The starting design is a nanobody against a YlbF family regulator from Limisphaerales, and it sits on a largely helical surface. Every structure and binding outcome here is computed from models of the pair, not measured.

Target: MSQSDAIGQKTRELCETILEDAGFKSAQQRIQAFLEDEKARTQYEEVVRLGQSLRRKQQFGEPLSEEEIEQFEKAREELLANEVARGFLDAQTELEEMRQAIQQQVALTMELGRMPTREDMDGCGCGSGCGCH

Starting nanobody: EVQLVESGGGLVQPGGSLRLSCTASGMLLGMFNIGWYRQAPGNQRELAATINMSDRIKYADSVKGRFTISRDKNTVYLQMNSLKPEDTAVYYCHLIDGFGLFSAEHYWGQGTQVTVSS

A model of the two together, with the target as the first chain:
Amino acid sequence: MSQSDAIGQKTRELCETILEDAGFKSAQQRIQAFLEDEKARTQYEEVVRLGQSLRRKQQFGEPLSEEEIEQFEKAREELLANEVARGFLDAQTELEEMRQAIQQQVALTMELGRMPTREDMDGCGCGSGCGCH
Amino acid sequence: EVQLVESGGGLVQPGGSLRLSCTASGMLLGMFNIGWYRQAPGNQRELAATINMSDRIKYADSVKGRFTISRDKNTVYLQMNSLKPEDTAVYYCHLIDGFGLFSAEHYWGQGTQVTVSS
């Protein structure tokens, strides 16, 4: 049997563990609640639209007006006051953290040729940009 | 062009306090996941604290209970209390786009020195 069969089996076991993880299940439930809540979705979409407009200006070096900033911050505050929307944002962050921790451990193991230490995992604060290599 | 300016570092005795600030003129910090990192001489840069777009906060175990991260529209703060010699490091402000989970845009400041002398 090839080594890829053993790695594949362990990978499938990891995925099964993810699906049974209480934190994963809780995050999925909060995402589903958000998808079913039209008000929360509308508030989120408004913040994204305003944020992307301001981001485009920053990217091109254009000044941001105080009115535009206040509009975004008001929309953001209203979104965060909605518990369903806050739950969605927290769930997305939690899932991304889980995904990145798994990917980083695998990537560093292959790059280093040894198990990564906690310092290897936490040392992703490179100069002008984050690249752990 | 985006620039981040850290301030508030300095020399302090053990048990003292400092408040770091990171300001980005013309940048809206609510669009970013924000972190404070530190690098002691001879060590890799390490995470100290983060605050994401939804104001979820995380701390490294080594600073938990002593450091507090917070933000307003244009400034992120790190209140550092009960400082220890092992907190001596250059502290860096870090921003990463918080709207796209897979965004690669990162912004770093030039750092501010914190020295805790015994």
């Amino acid at each position: 049997m090839s080594q890829s069969d053993a790695i594949g089996q362990k990978t499938r076991e990891l995925c099964e563990t993810i699906l049974e993880d209480a934190g994963f299940k809780s995050a999925q439930q909060r995402i589903q609640a958000f998808l079913e809540d039209e008000k929360a979705r509308t508030q989120y979409e408004e913040v994204v639209r305003l944020g992307q407009s301001l981001r485009r200006k920053q990217q091109f070096g254009e000044p941001l007006s105080e009115e535009e900033i206040e509009q975004f911050e008001k929309a953001r505050e209203e979104l965060l006051a909605n518990e369903v929307a806050r739950g969605f944002l927290d769930a997305q962050t939690e899932l991304e953290e889980m995904r990145q921790a798994i990917q980083q451990q695998v990537a560093l193991t292959m790059e280093l040729g040894r198990m990564p230490t906690r310092e290897d995992m936490d040392g992703c604060g490179c100069g002008s940009g984050c690249g752990c290599h | 062009e985006v620039q981040l300016v850290e301030s508030g570092g300095g020399l302090v005795q053990p048990g003292g306090s400092l408040r770091l600030s990171c300001t980005a003129s013309g940048m809206l910090l609510g669009m970013f996941n924000i972190g404070w990192y530190r690098q002691a001489p001879g060590n890799q840069r390490e995470l100290a604290a983060t605050i994401n777009m939804s104001d979820r906060i995380k701390y490294a175990d080594s600073v938990k209970g002593r450091f507090t991260i917070s933000r307003d529209k244009n400034t992120v703060y790190l209140q550092m209390n009960s400082l220890k010699p092992e907190d001596t490091a250059v502290y860096y402000c870090h921003l990463i786009d918080g709207f796209g989970l897979f965004s690669a845009e990162h912004y770093w400041g030039q750092g501010t020195q914190v020295t805790v002398s015994s």

Numbering runs sequentially along each chain, without an antibody scheme. Of the nanobody's three binding loops, CDR1 lays Leu28 and Met31 against target Phe72. CDR2 forms salt bridges with target Arg76, Glu94 and Glu97, while CDR3 brings Phe99 to target Val47, Val48 and Phe72. This design is the first baseline, and every replacement is made in the nanobody.

## Round 1: Position 55

Problem: The replacement is aspartate 55 to phenylalanine, in CDR2, where the aspartate pairs with target Arg76. Does the variant lose predicted affinity?

Solution: Yes, predicted affinity is lost. No reliable pose emerges, but the likely cost is leaving the arginine without this negative partner.

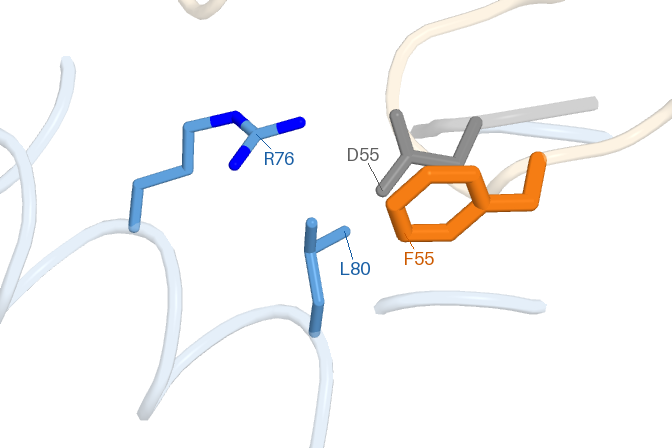
Aspartate 55 to phenylalanine near target Arg76 and Leu80, with the old side chain gray, the new one orange and target residues blue. In every panel, a dashed line is a polar contact in that particular model; a bond that most other predictions lack is treated as absent in the text.

## Round 2: Positions 28 and 31

Problem: Leu28 rests on target Ile69 and Phe72, and Met31 on target Gly51, Arg55 and Phe72. Hypothetically, would leucine 28 to asparagine with methionine 31 to phenylalanine make binding worse or better?

Solution: Worse, by prediction, with no dependable pose. Polar asparagine probably suits this oily patch poorly, though either replacement could be responsible.

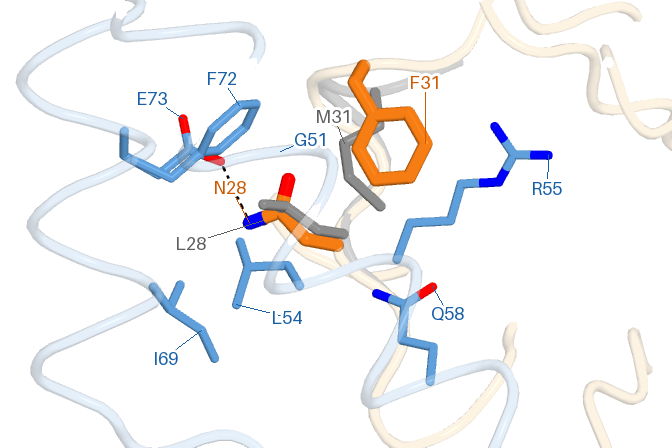
Leucine 28 to asparagine and methionine 31 to phenylalanine near target Gly51, Ile69 and Phe72.

## Round 3: Position 31

Problem: Met31 still lies against target Gly51, Arg55 and Phe72. Does methionine 31 to tryptophan leave binding unchanged?

Solution: No, predicted binding goes up, and this becomes the baseline. Tryptophan keeps those contacts and adds target Val48 and Gln52. Its broad ring plausibly fills the space over target Gly51, which has no side chain, outweighing the lost salt bridge between binder Asp97 and target Arg55.

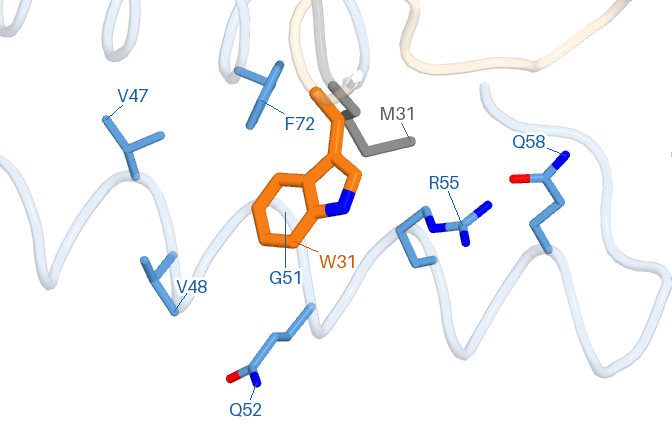
Methionine 31 to tryptophan among target Val48, Gly51, Gln52, Arg55 and Phe72.

## Round 4: Positions 54 and 100

Problem: In CDR2, Ser54 hydrogen-bonds to target Arg86 and Asp90, while Gly100 in CDR3 has no lasting contact. Suppose someone swaps in serine 54 to threonine and glycine 100 to threonine. Is that an upgrade?

Solution: Yes, a predicted upgrade, and both carry forward. Thr54 keeps the hydrogen bonds and nestles against target Leu80 and Leu89, while Thr100 finds no steady partner. The added methyl at 54 may explain the gain, but the pair is not separated.

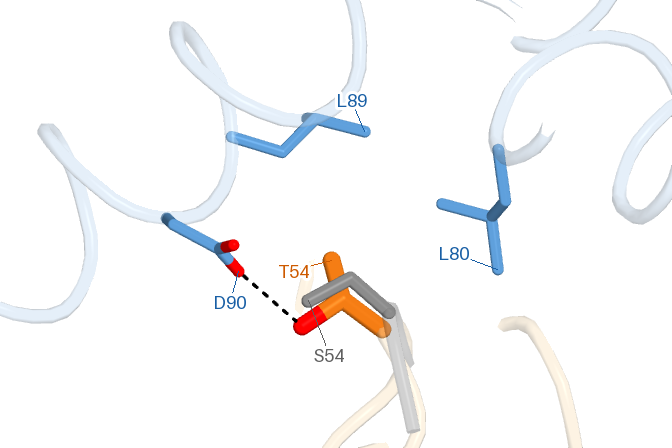
Serine 54 to threonine beside target Leu80, Leu89 and Asp90.

## Round 5: Position 31

Problem: Trp31 covers target Val48, Gly51, Gln52, Arg55 and Phe72. Does the tryptophan 31 to valine variant lose affinity?

Solution: Yes, predicted affinity falls sharply, and the model finds no convincing pose. Valine is hydrophobic too, but presumably too short to span this surface.

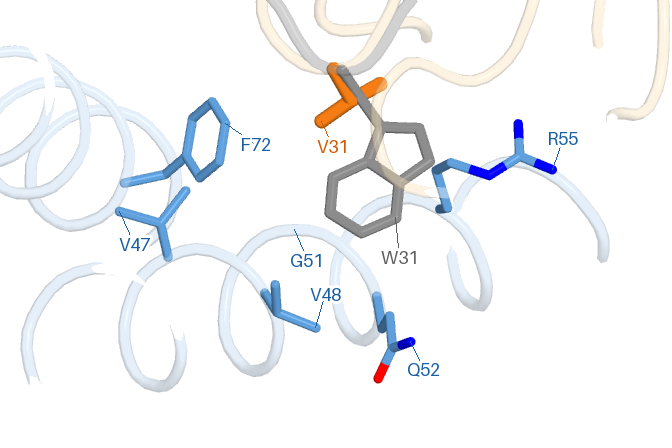
Tryptophan 31 to valine near target Val48, Gly51, Gln52 and Phe72.

## Round 6: Positions 28 and 31

Problem: Leu28 touches target Leu54, Leu64, Ile69 and Phe72, beside Trp31's patch around target Gly51. Would leucine 28 to isoleucine with tryptophan 31 to methionine make binding worse or better?

Solution: Much worse, in the model. Ile28 trades target Leu64 for Glu73, Met31 holds only target Gly51 and Phe72, and binder Asp55 loses its salt bridge. Giving up the ring probably hurts, as round 3 suggests, but isoleucine's share is unknown.

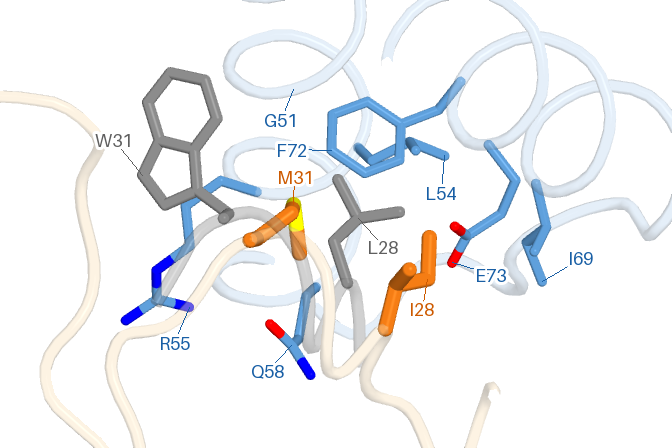
Leucine 28 to isoleucine and tryptophan 31 to methionine near target Gly51, Leu54, Ile69 and Phe72.

## Round 7: Positions 54 and 56

Problem: Thr54 contacts target Leu80, Arg86, Leu89 and Asp90, and Arg56 pairs with target Glu94. Does threonine 54 to aspartate with arginine 56 to proline leave binding unchanged?

Solution: No, predicted binding drops steeply, with no trustworthy pose. Aspartate may repel target Asp90, while proline removes a positive charge and constrains the backbone. Either could be enough.

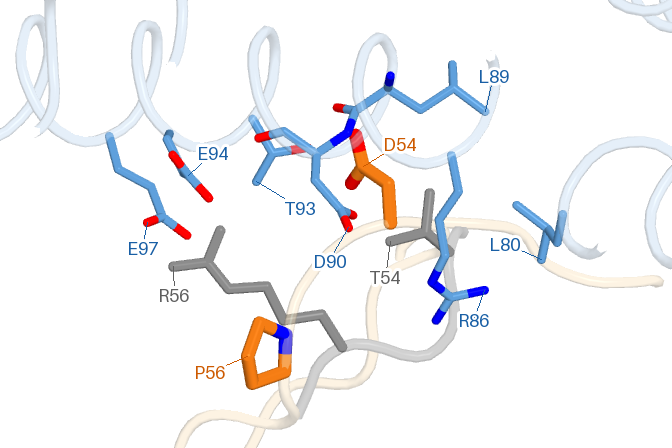
Threonine 54 to aspartate and arginine 56 to proline, laid onto the earlier design's pose, near target Asp90 and Glu94.

## Round 8: Positions 27 and 96

Problem: Met27 in CDR1 grazes target Arg55 and Gln58, and Ile96 in CDR3 grazes target Gly129. Would methionine 27 to histidine with isoleucine 96 to threonine be an upgrade?

Solution: No, more of a wash by prediction, so the baseline stays. His27 brushes target Gln58, and Thr96 has no steady contact. Both positions seem peripheral to the interface.

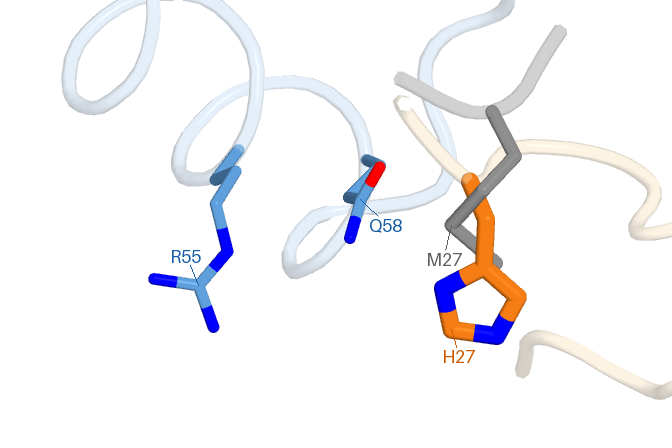
Methionine 27 to histidine beside target Arg55 and Gln58.

## Round 9: Position 98

Problem: Gly98 in CDR3 makes no lasting target contact. Does the glycine 98 to glutamine variant lose affinity?

Solution: Yes, the predicted loss is large. Gln98 hydrogen-bonds to the backbone of target Gln92, but the pose shifts, pulling binder Leu28 off target Ile69 and binder Trp31 off target Gly51. The original fit may need glycine's small size or flexibility.

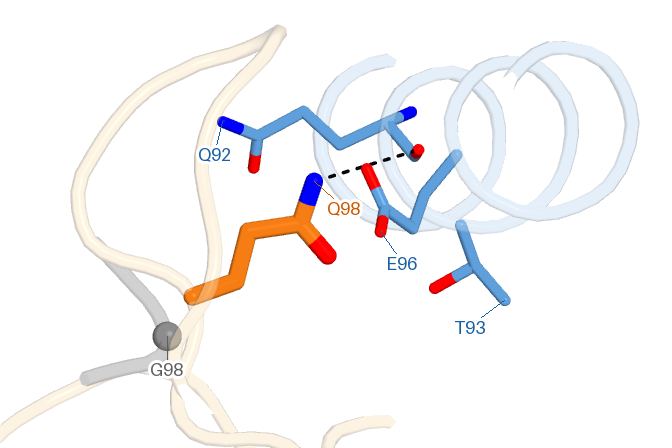
Glycine 98 to glutamine near target Gln92, Thr93 and Glu96.

## Round 10: Positions 55 and 56

Problem: Asp55 and Arg56 form salt bridges with target Arg76 and Glu94, respectively. Hypothetically, would aspartate 55 to leucine with arginine 56 to phenylalanine make binding worse or better?

Solution: Worse, as computed. Leu55 only skims target Arg76, and Phe56 finds no stable partner. These hydrophobic side chains apparently give up charge pairing with little packing in return.

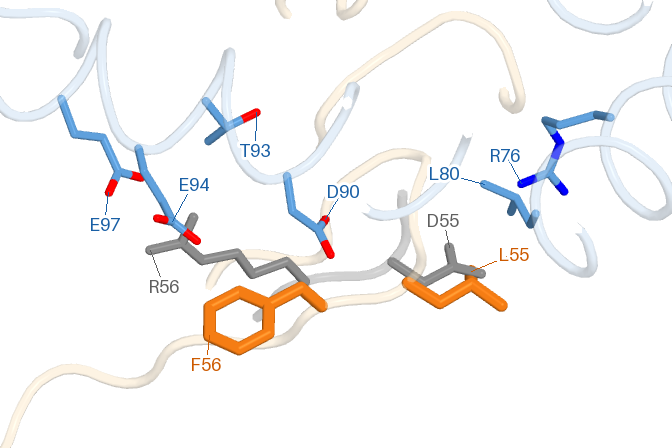
Aspartate 55 to leucine and arginine 56 to phenylalanine near target Arg76, Glu94 and Glu97.

## Round 11: Positions 99 and 107

Problem: Phe99 leans on target Tyr44 and Val47, while Tyr107, also in CDR3, grazes target Arg55. Does phenylalanine 99 to aspartate with tyrosine 107 to arginine leave binding unchanged?

Solution: No, predicted binding goes far down. Neither new residue holds a contact, and binder Trp31 loses target Gln52 and Arg55. Aspartate likely suits the hydrophobic patch badly, though Arg107 might also repel target Arg55.

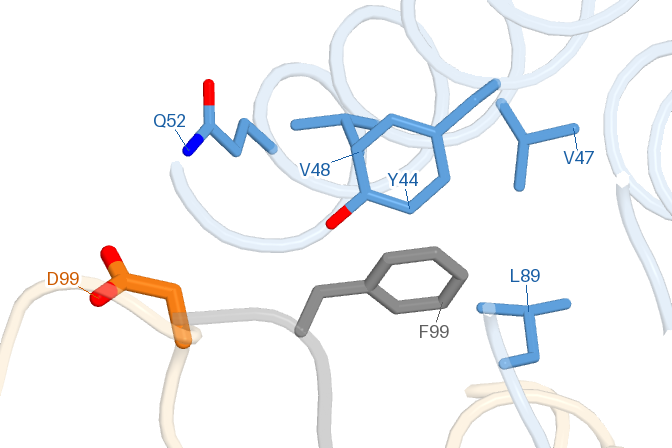
Phenylalanine 99 to aspartate near target Tyr44, Val47 and Val48.

## Round 12: Positions 53 and 102

Problem: Met53 in CDR2 touches target Leu89 and has a backbone hydrogen bond to target Arg76. Phe102 in CDR3 brushes target Arg99. Suppose we try methionine 53 to valine and phenylalanine 102 to leucine. Is that an upgrade?

Solution: Yes, a modelled upgrade, and both join the baseline. Val53 keeps the hydrogen bond, and Leu102 has no steady contact. Binder Phe99 gains a backbone hydrogen bond to target Tyr44 and packing against target Arg76. Smaller side chains may let the loops settle, but neither replacement can be credited alone.

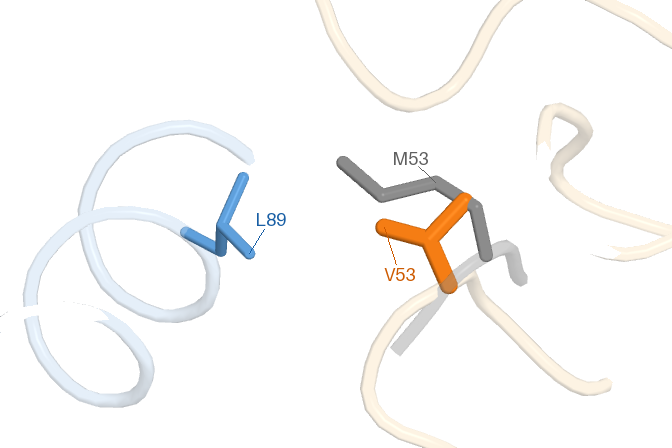
Methionine 53 to valine beside target Leu89.

## Round 13: Position 101

Problem: Leu101 in CDR3 rests against target Gln92. Does the leucine 101 to glycine variant lose affinity?

Solution: No, it gains predicted affinity and becomes the baseline. Gly101 only brushes target Gln92 and Glu96, so contacts do not explain the gain. Perhaps the loop bends more easily.

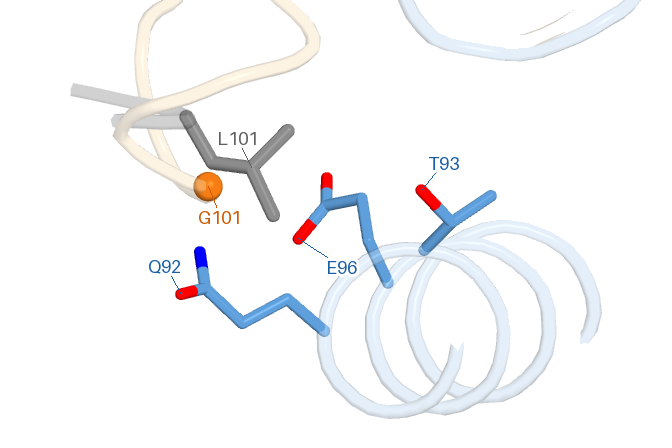
Leucine 101 to glycine near target Gln92, Thr93 and Glu96.

## Round 14: Positions 98 and 104

Problem: In CDR3, Gly98 now grazes target Leu89, and Ala104 has no lasting contact. Would glycine 98 to methionine with alanine 104 to leucine make binding worse or better?

Solution: Far worse, by prediction. Met98 makes a backbone hydrogen bond to target Tyr44 and Leu104 meets target Glu96, but the pose moves and binder Leu28 loses target Gly51 and Leu54. The echo of round 9 points to bulk at 98, although Leu104 may contribute.

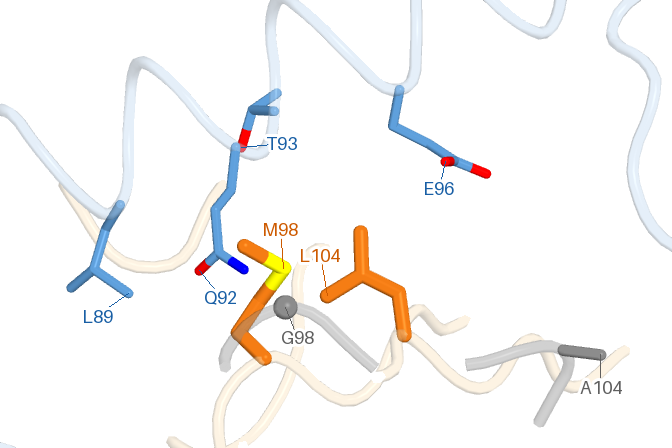
Glycine 98 to methionine and alanine 104 to leucine near target Leu89, Gln92 and Glu96.

## Round 15: Position 54

Problem: Thr54 sits against target Leu80 and Leu89 and hydrogen-bonds to target Arg86 and Asp90. Does threonine 54 to glycine leave binding unchanged?

Solution: No, predicted binding goes down. Gly54 loses both hydrogen bonds and only skims the leucines, suggesting that threonine's hydroxyl and methyl suit this mixed site.

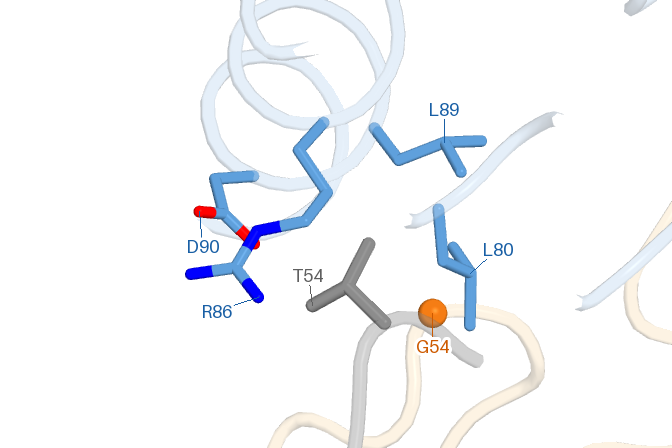
Threonine 54 to glycine among target Leu80, Arg86, Leu89 and Asp90.

## What the target wants

The best design comes from round 13, with a confidently modelled interface and far better predicted binding than the start. It carries the replacements Trp31, Val53, Thr54, Thr100, Gly101 and Leu102.

Final nanobody: EVQLVESGGGLVQPGGSLRLSCTASGMLLGWFNIGWYRQAPGNQRELAATINVTDRIKYADSVKGRFTISRDKNTVYLQMNSLKPEDTAVYYCHLIDGFTGLSAEHYWGQGTQVTVSS

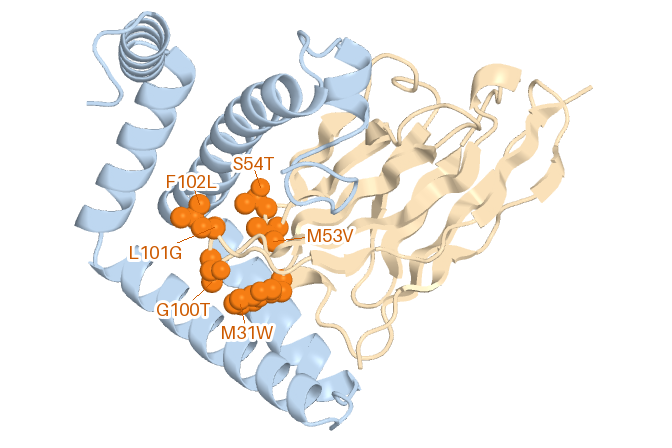
The final complex, with the target pale blue, the binder pale orange and side chains that differ from the start as orange spheres.

The predictions favor hydrophobic anchors around target Phe72: a broad tryptophan at binder position 31, leucine at 28 and phenylalanine at 99, the last two supported by contacts and paired replacements. In CDR2 they favor threonine at 54, offering packing to target Leu80 and Leu89 and a hydrogen bond to target Asp90. Beside it they favor a negative charge at 55 for target Arg76 and, less certainly, a positive one at 56 for target Glu94. In CDR3 they favor glycine at 98 and 101.

The changes to avoid, by these predictions, are shrinking 31, making 28 or 99 polar, stripping the side chain from 54, trading CDR2's salt bridges for hydrophobic groups, and adding bulk at 98, where a new contact comes with a shift of the whole pose.